# Designing a minibinder for a GAF domain-containing protein

The target is a GAF domain-containing protein from *Ancylobacter mangrovi*.

Target sequence: MKAAQDIGGRFDAVLSALLDGTAGSRTTLRIDLPEFGFHVNDVAGEARRPEEKSLRGETGIDQRAVETVKWLDRERRPLIQGDLSNTDVPAPQALIEIYGARAQMLAPIIVKDALQGWISVHYSKGARDWSAADTAALDEAVKSVQAIIAPYAGRL

Starting binder: DPGFNFLVLQAPALKSLMARYEAARQAPDAGSPAGRRRVRRLRRQVRQLAREFMAVLEKYLRKNS

The two are predicted to dock like this:
Amino acid sequence: MKAAQDIGGRFDAVLSALLDGTAGSRTTLRIDLPEFGFHVNDVAGEARRPEEKSLRGETGIDQRAVETVKWLDRERRPLIQGDLSNTDVPAPQALIEIYGARAQMLAPIIVKDALQGWISVHYSKGARDWSAADTAALDEAVKSVQAIIAPYAGRL
Amino acid sequence: DPGFNFLVLQAPALKSLMARYEAARQAPDAGSPAGRRRVRRLRRQVRQLAREFMAVLEKYLRKNS
């Protein structure tokens, strides 16, 4: 059995738990893992409520050029955005207009001092006052992803 | 083609956002402080979505030239 064939399913399971734990609308992982064909311009994992559009396979945006991602790369800590229509760090407008996000949290995945990827939590029902429980759930998802990728980190 | 599919999604979103911008400009309260803030916000959002659309389109055209 090849553990590499199941890594996407493990990511999806982590994101499903995060979706439930935050009562979010969509959760995603974007990560550079060339061995598995993952590049941050596509999601490596996703969970979502049934009414939400999927981001999977949507590779048109250069994700590392996005202002929220540049912020993550600079600040190396979670970005907590309660209202995407009123923020100093703009998210892509397509995320709002096409994918319905109104609030989000992002958390960096750091490997060997590089921003290897990030986890996103989206909320589509309006502005959201993210709780300590929500940020704790996000932190746990980061730890889970770190554990999943640890056997492969030496090859990066 | 993922770039083409994304452009297909973006075009109606841009049209919808433009319609909201135009409606805000024509609203009875467009001259009020709140109305003016709404118009400026929508104008910025239209500009940003248009820039995103053009970046994807230019990439698509280069790839398929």

All structures and binding effects here are inferred by computation, not observed in experiments.

## Around the target's Gly60, Glu97 and Ile98

Lys59, on the binder's second helix, grazes the target's loop residues Thr59 and Gly60. What does Lys59Arg do to affinity? Nothing meaningful is predicted. Arginine hydrogen-bonds to the Gly60 backbone, apparently to little benefit. The starting design remains the parent, the best design so far, on which the next trial builds.

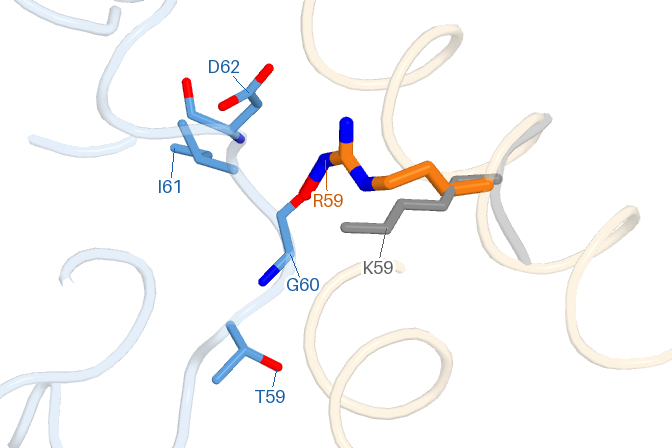
Lys59Arg beside target Thr59, Gly60, Ile61 and Asp62, with the old side chain gray, the new one orange and target residues blue. The close-ups each come from a single predicted structure, whose polar contacts are dashed; only those that persist from model to model count as bonds in the text.

Arg20, on the binder's first helix, forms a salt bridge with target Glu97. Does Arg20Leu retain, exceed or fall short of the parent's binding? It is predicted to fall far short. No reliable bound arrangement emerges, probably because leucine cannot replace the charge pairing.

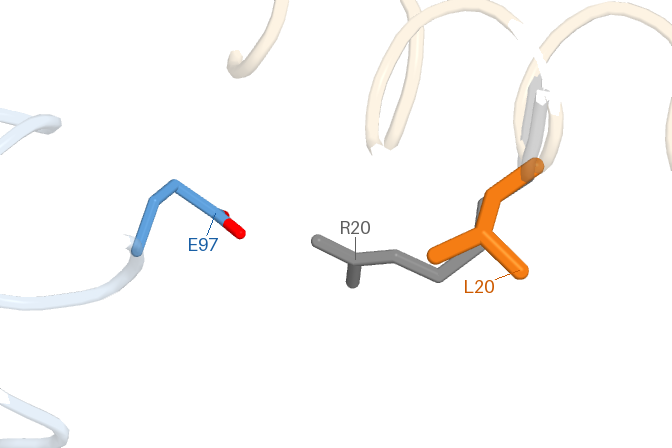
Arg20Leu overlaid on the parent's pose, near target Glu97.

Binder Gln10 rests against target Ile98, while Lys59 skims the Gly60 loop. Were the binder to carry Gln10Met and Lys59Arg, how would it fare? Likely far better, and this pair becomes the parent. Met10 lightly touches target Ala94 and Ile98, Arg59 bonds to the Gly60 backbone, and binder Phe6 shifts from Ala94 to Ile98. Since Lys59Arg alone makes little difference, methionine probably matters, alone or with the arginine, perhaps by suiting this nonpolar patch.

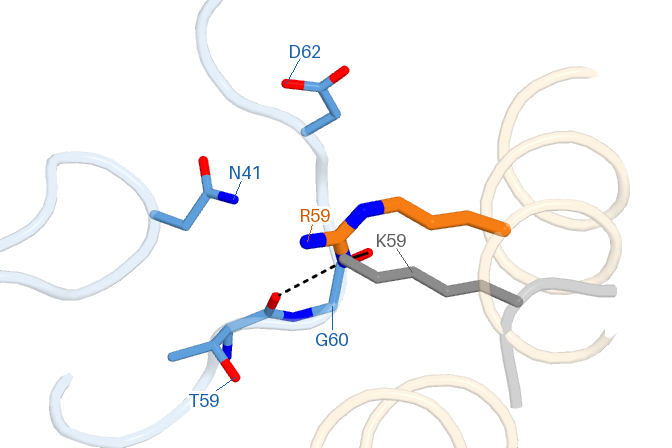
Lys59Arg with target Asn41, Thr59, Gly60 and Asp62.

## The target's Gln93 backbone and Glu58 loop

Binder Leu9 brushes target Glu58, Ile98 and Tyr99. On the second helix, Glu52 lies against target Pro92 and Gln93 and hydrogen-bonds to the backbone of Gln93 and Ala94. Do Leu9Phe and Glu52Lys strengthen binding? No, predicted binding gets much weaker, and the binder cannot be placed with confidence. Lysine cannot accept hydrogen bonds from backbone amides as glutamate can, a plausible cause, though Phe9 may contribute.

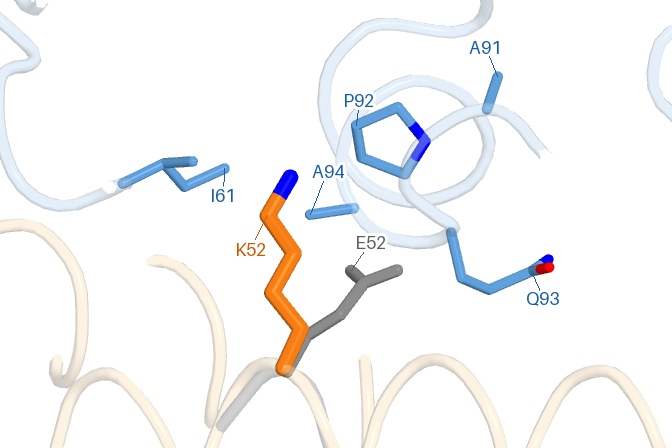
Glu52Lys overlaid on the parent's pose, with target Ile61 and Ala91 through Ala94.

Leu9 meets the target only lightly, and Met18, also on the binder's first helix, makes no lasting contact. Do Leu9Arg and Met18Arg compromise binding? They don't; they strengthen it in the prediction, and both carry forward. Arg9 forms a salt bridge with target Glu58, which binder Phe6 now also touches, while Arg18 makes no lasting contact. The new charge pair is a likely reason, but neither change is tested alone.

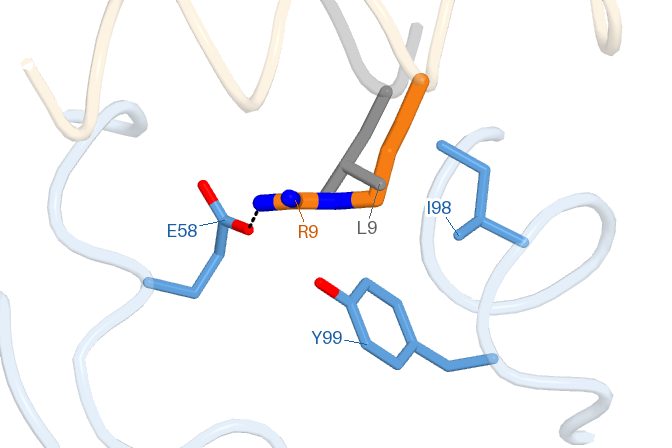
Leu9Arg with target Glu58, Ile98 and Tyr99.

Binder Arg20 pairs with target Glu97, and binder Glu52 holds the backbone of target Gln93 and Ala94. What do Arg20Val and Glu52Pro do to affinity? They lower predicted affinity sharply, leaving no dependable model of the complex. Neither replacement can supply the original polar interaction, and proline may also distort the second helix.

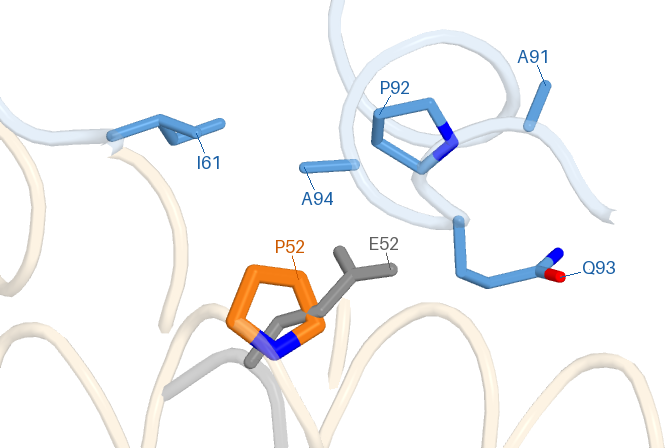
Glu52Pro overlaid on the parent's pose, with target Ile61 and Ala91 through Ala94.

Pro2, at the start of the binder's first helix, grazes target Gly57, Glu58 and Thr59, and Val56, on the second, sits against target Gly60. Does a variant with Pro2Gln and Val56Gln retain, exceed or fall short of the parent's binding? It is predicted to fall short. Gln2 only skims the loop, and Gln56 hydrogen-bonds to the Gly60 backbone. Binder Phe6 trades target Glu58 and Ile98 for Ala94, and binder Arg59 loses a bond to the Thr59 backbone. These losses may outweigh the new bond.

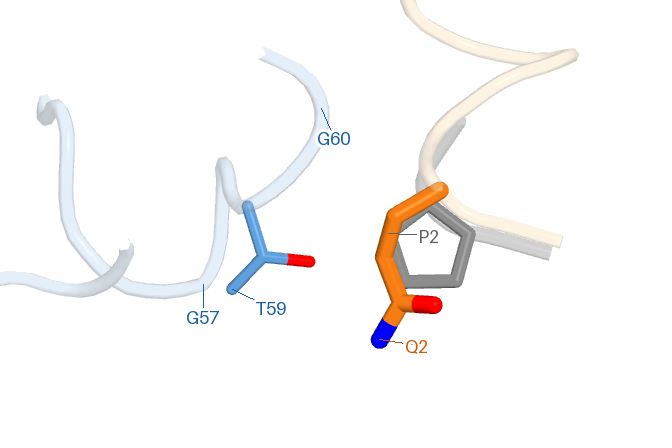
Pro2Gln with target Gly57, Thr59 and Gly60.

Phe6, on the binder's first helix, nestles against target Glu58, Ile61 and Ile98. How would the binder fare with Phe6Asn? Likely worse than the parent. Asparagine hydrogen-bonds to target Glu58 and the Gly60 backbone, and binder Arg9 gains a bond to target Tyr99. These polar links seem a poor substitute for a broad aromatic surface.

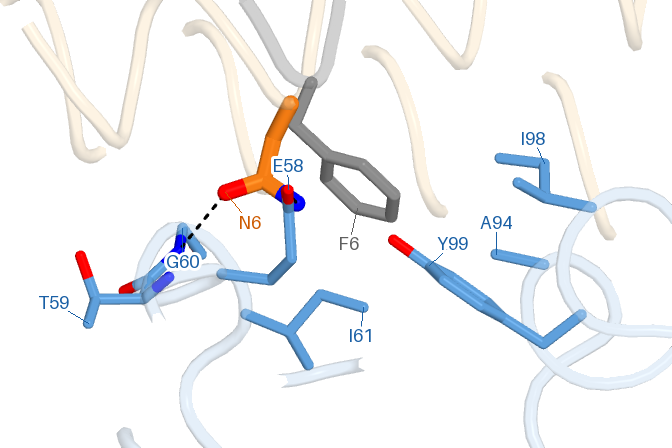
Phe6Asn with target residues including Glu58, Gly60, Ile61, Ile98 and Tyr99.

Binder Glu52 reaches the backbone of Gln93 and Ala94, where a target helix begins. Does Glu52Asp strengthen binding? No, computed binding gets far weaker, with no trustworthy placement of the binder. Aspartate keeps the charge but is one carbon shorter, suggesting that reaching those backbone amides matters and charge alone is insufficient.

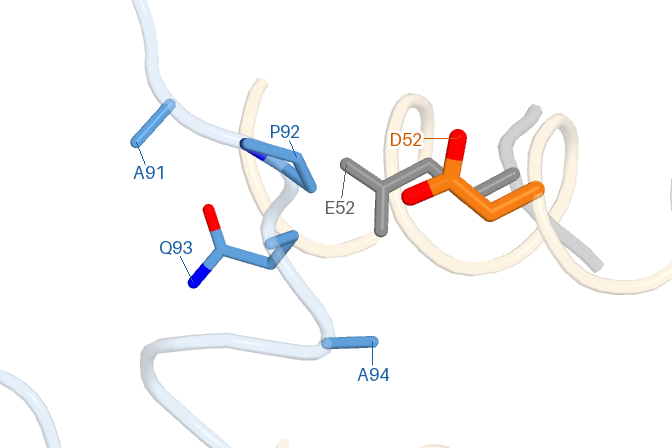
Glu52Asp with target Ala91, Pro92, Gln93 and Ala94.

Binder Pro2 makes glancing contact with target Gly57 through Thr59. Does Pro2Thr compromise binding? No, predicted binding stays about the same, and the parent is kept. Threonine hydrogen-bonds to Thr59, but near the binder's tip that bond may merely replace one with water.

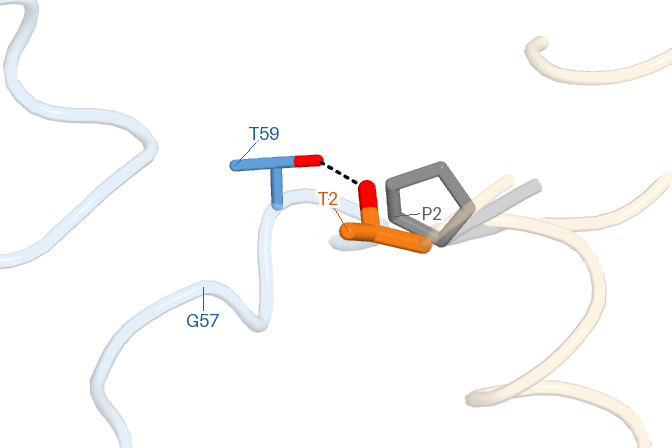
Pro2Thr with target Gly57 and Thr59.

## Along the binder's first helix

Binder Arg9 pairs with target Glu58, and binder Leu17 leans on target Glu97. What do Arg9Ala and Leu17Lys do to affinity? They are predicted to lower it greatly. Ala9 contacts target Ile98, Lys17 adds a salt bridge to Glu97, and binder Gln48 bonds to the backbone of target Ala91. However, the Glu58 bridge disappears, and binder Phe6 and Leu49 lose Ile98 and Glu97, respectively. A second positive partner for Glu97 may not repay these losses, though neither change can be singled out.

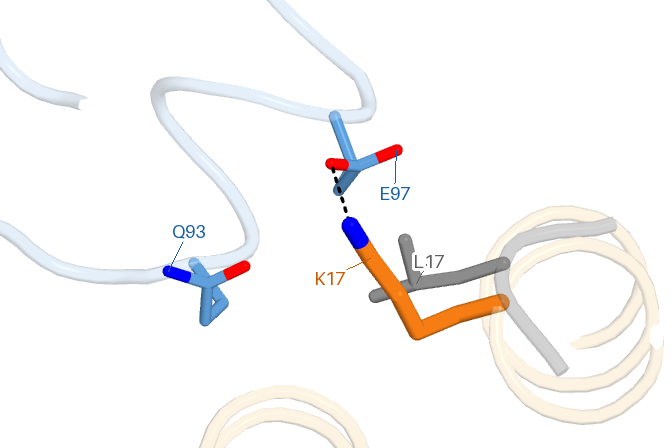
Leu17Lys with target Gln93 and Glu97.

Binder Phe6 lies against target Glu58, Ile61 and Ile98. Does Phe6Glu retain, exceed or fall short of the parent's binding? It falls short in the prediction. Glu6 sits near the like-charged Glu58, while binder Arg9 gains contact with Ile98. Repulsion may contribute, but since neutral asparagine also fares worse, losing the ring is the likely common cause.

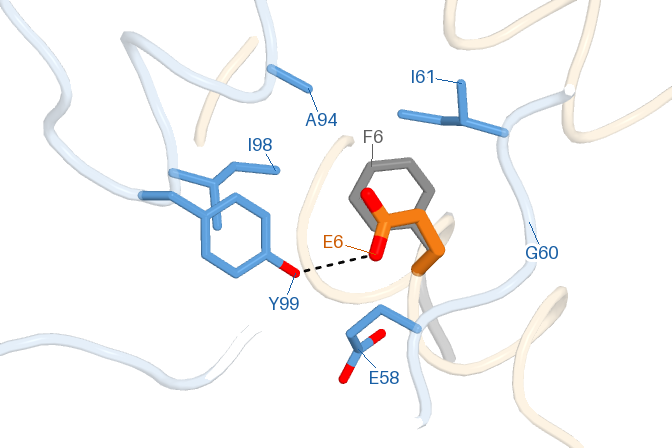
Phe6Glu with target Glu58, Gly60, Ile61, Ala94, Ile98 and Tyr99.

Binder Ala13 tucks against target Ile98. Were the binder to carry Ala13Gly, how would it fare? Likely far worse than the parent. Glycine just brushes target Glu97, and binder Phe6 moves from target Ile98 to Tyr99. Removing the methyl group probably costs both a close fit and helix stability.

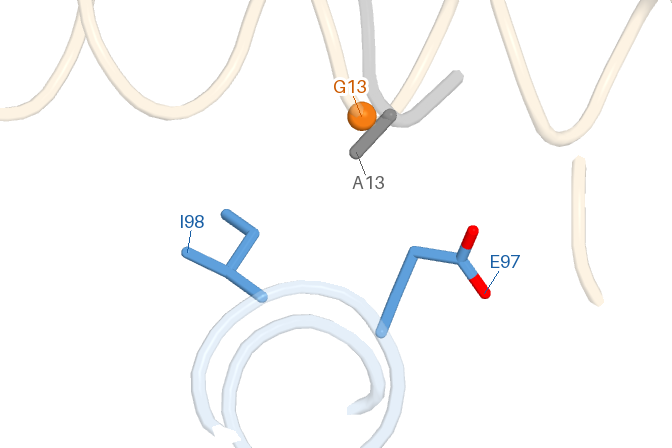
Ala13Gly with target Glu97 and Ile98.

Binder Pro12 has no consistent contact with the target. Does Pro12Ile strengthen binding? Yes, modelled binding is stronger, and this variant becomes the parent. Ile12 has no consistent contact either, while binder Val56 gains target Ile61 and binder Phe6 loses target Ile98. These contacts do not readily explain the gain; replacing proline may steady the first helix.

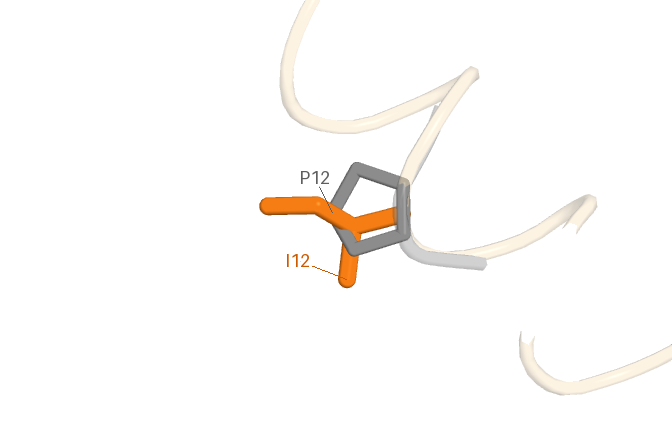
Pro12Ile, with no target residue close enough to draw.

## Both helices and the target's loops

In this parent, binder Arg9 only grazes target Ile98, while binder Val56 rests on target Gly60 and Ile61. Do Arg9Ile and Val56Gln compromise binding? Yes, predicted binding is severely compromised. Ile9 settles against Ile98, Gln56 keeps only Gly60, and binder Phe6 exchanges target Glu58 and Ile61 for Ile98. Uncovering Ile61 may be the cost. Both variants containing Val56Gln fare worse, but neither isolates it.

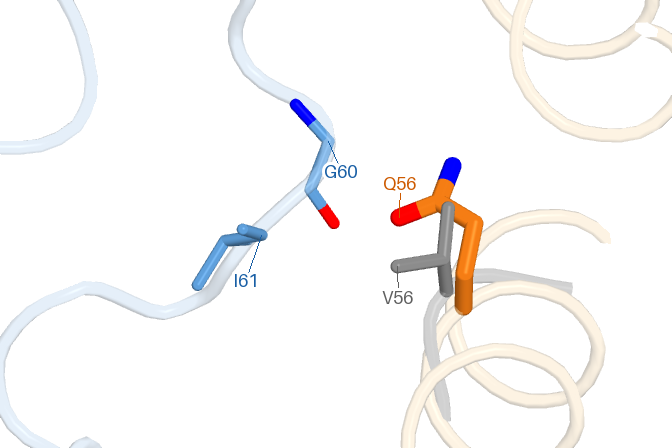
Val56Gln with target Gly60 and Ile61.

On the binder's second helix, Arg41 lightly touches target Ser85, and Glu52 bonds to the backbone of target Gln93 and Ala94. What do Arg41Asn and Glu52Lys do to affinity? They lower computed affinity steeply, and no convincing complex emerges. Losing Glu52 is the likeliest cause, as every variant replacing it behaves this way, although Asn41 may play a part.

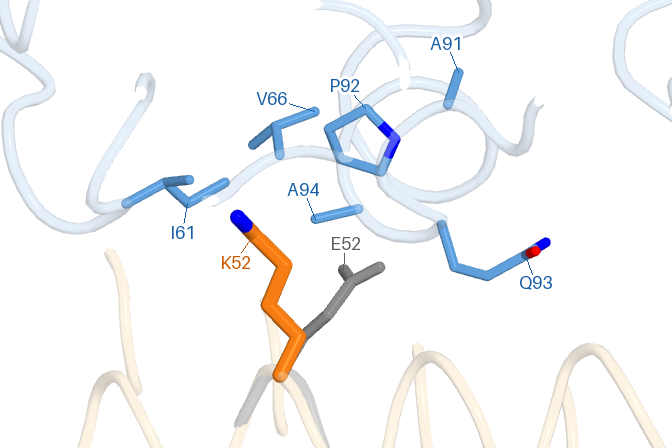
Glu52Lys overlaid on the parent's pose, with target Ile61, Val66 and Ala91 through Ala94.

## The whole interface

The best design carries Leu9Arg, Gln10Met, Pro12Ile, Met18Arg and Lys59Arg. It is predicted to bind far better than the starting binder, with a confidently modelled interface.

Final binder: DPGFNFLVRMAIALKSLRARYEAARQAPDAGSPAGRRRVRRLRRQVRQLAREFMAVLERYLRKNS

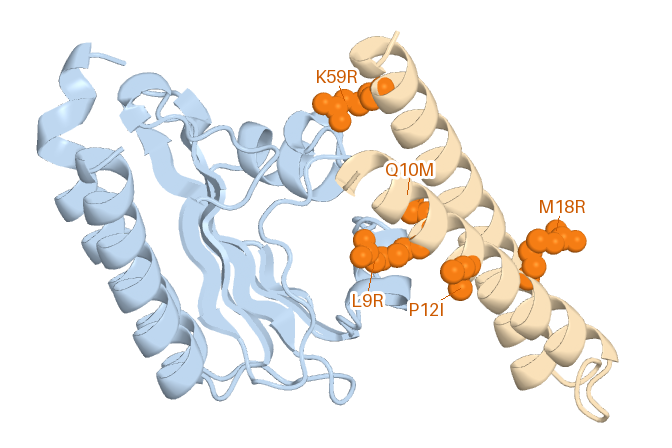
The final complex, with the target pale blue, the binder pale orange and side chains that differ from the start as orange spheres.

The predictions favor two polar anchors on the binder: glutamate at 52, long enough to reach the backbone of target Gln93 and Ala94, and arginine at 20, paired with target Glu97. They also favor nonpolar side chains: Phe6 and Val56 against target Gly60 and Ile61, and Met10 and Ala13 near target Ile98. Binder Leu17, Gln45, Gln48 and Leu49 line the target helix, and Arg59 bonds to the target's Thr59 and Gly60 backbone, though their individual value is unproven. Arginine at 9 appears useful, but it is never tested alone and its salt bridge does not persist in the final design.

The predictions argue against shortening binder Glu52 or reversing its charge, making position 20 nonpolar, and exchanging Phe6, or possibly Val56, for a polar residue. They also disfavor proline at 12 and glycine at 13. An added hydrogen bond or salt bridge is not expected to help when it costs established packing.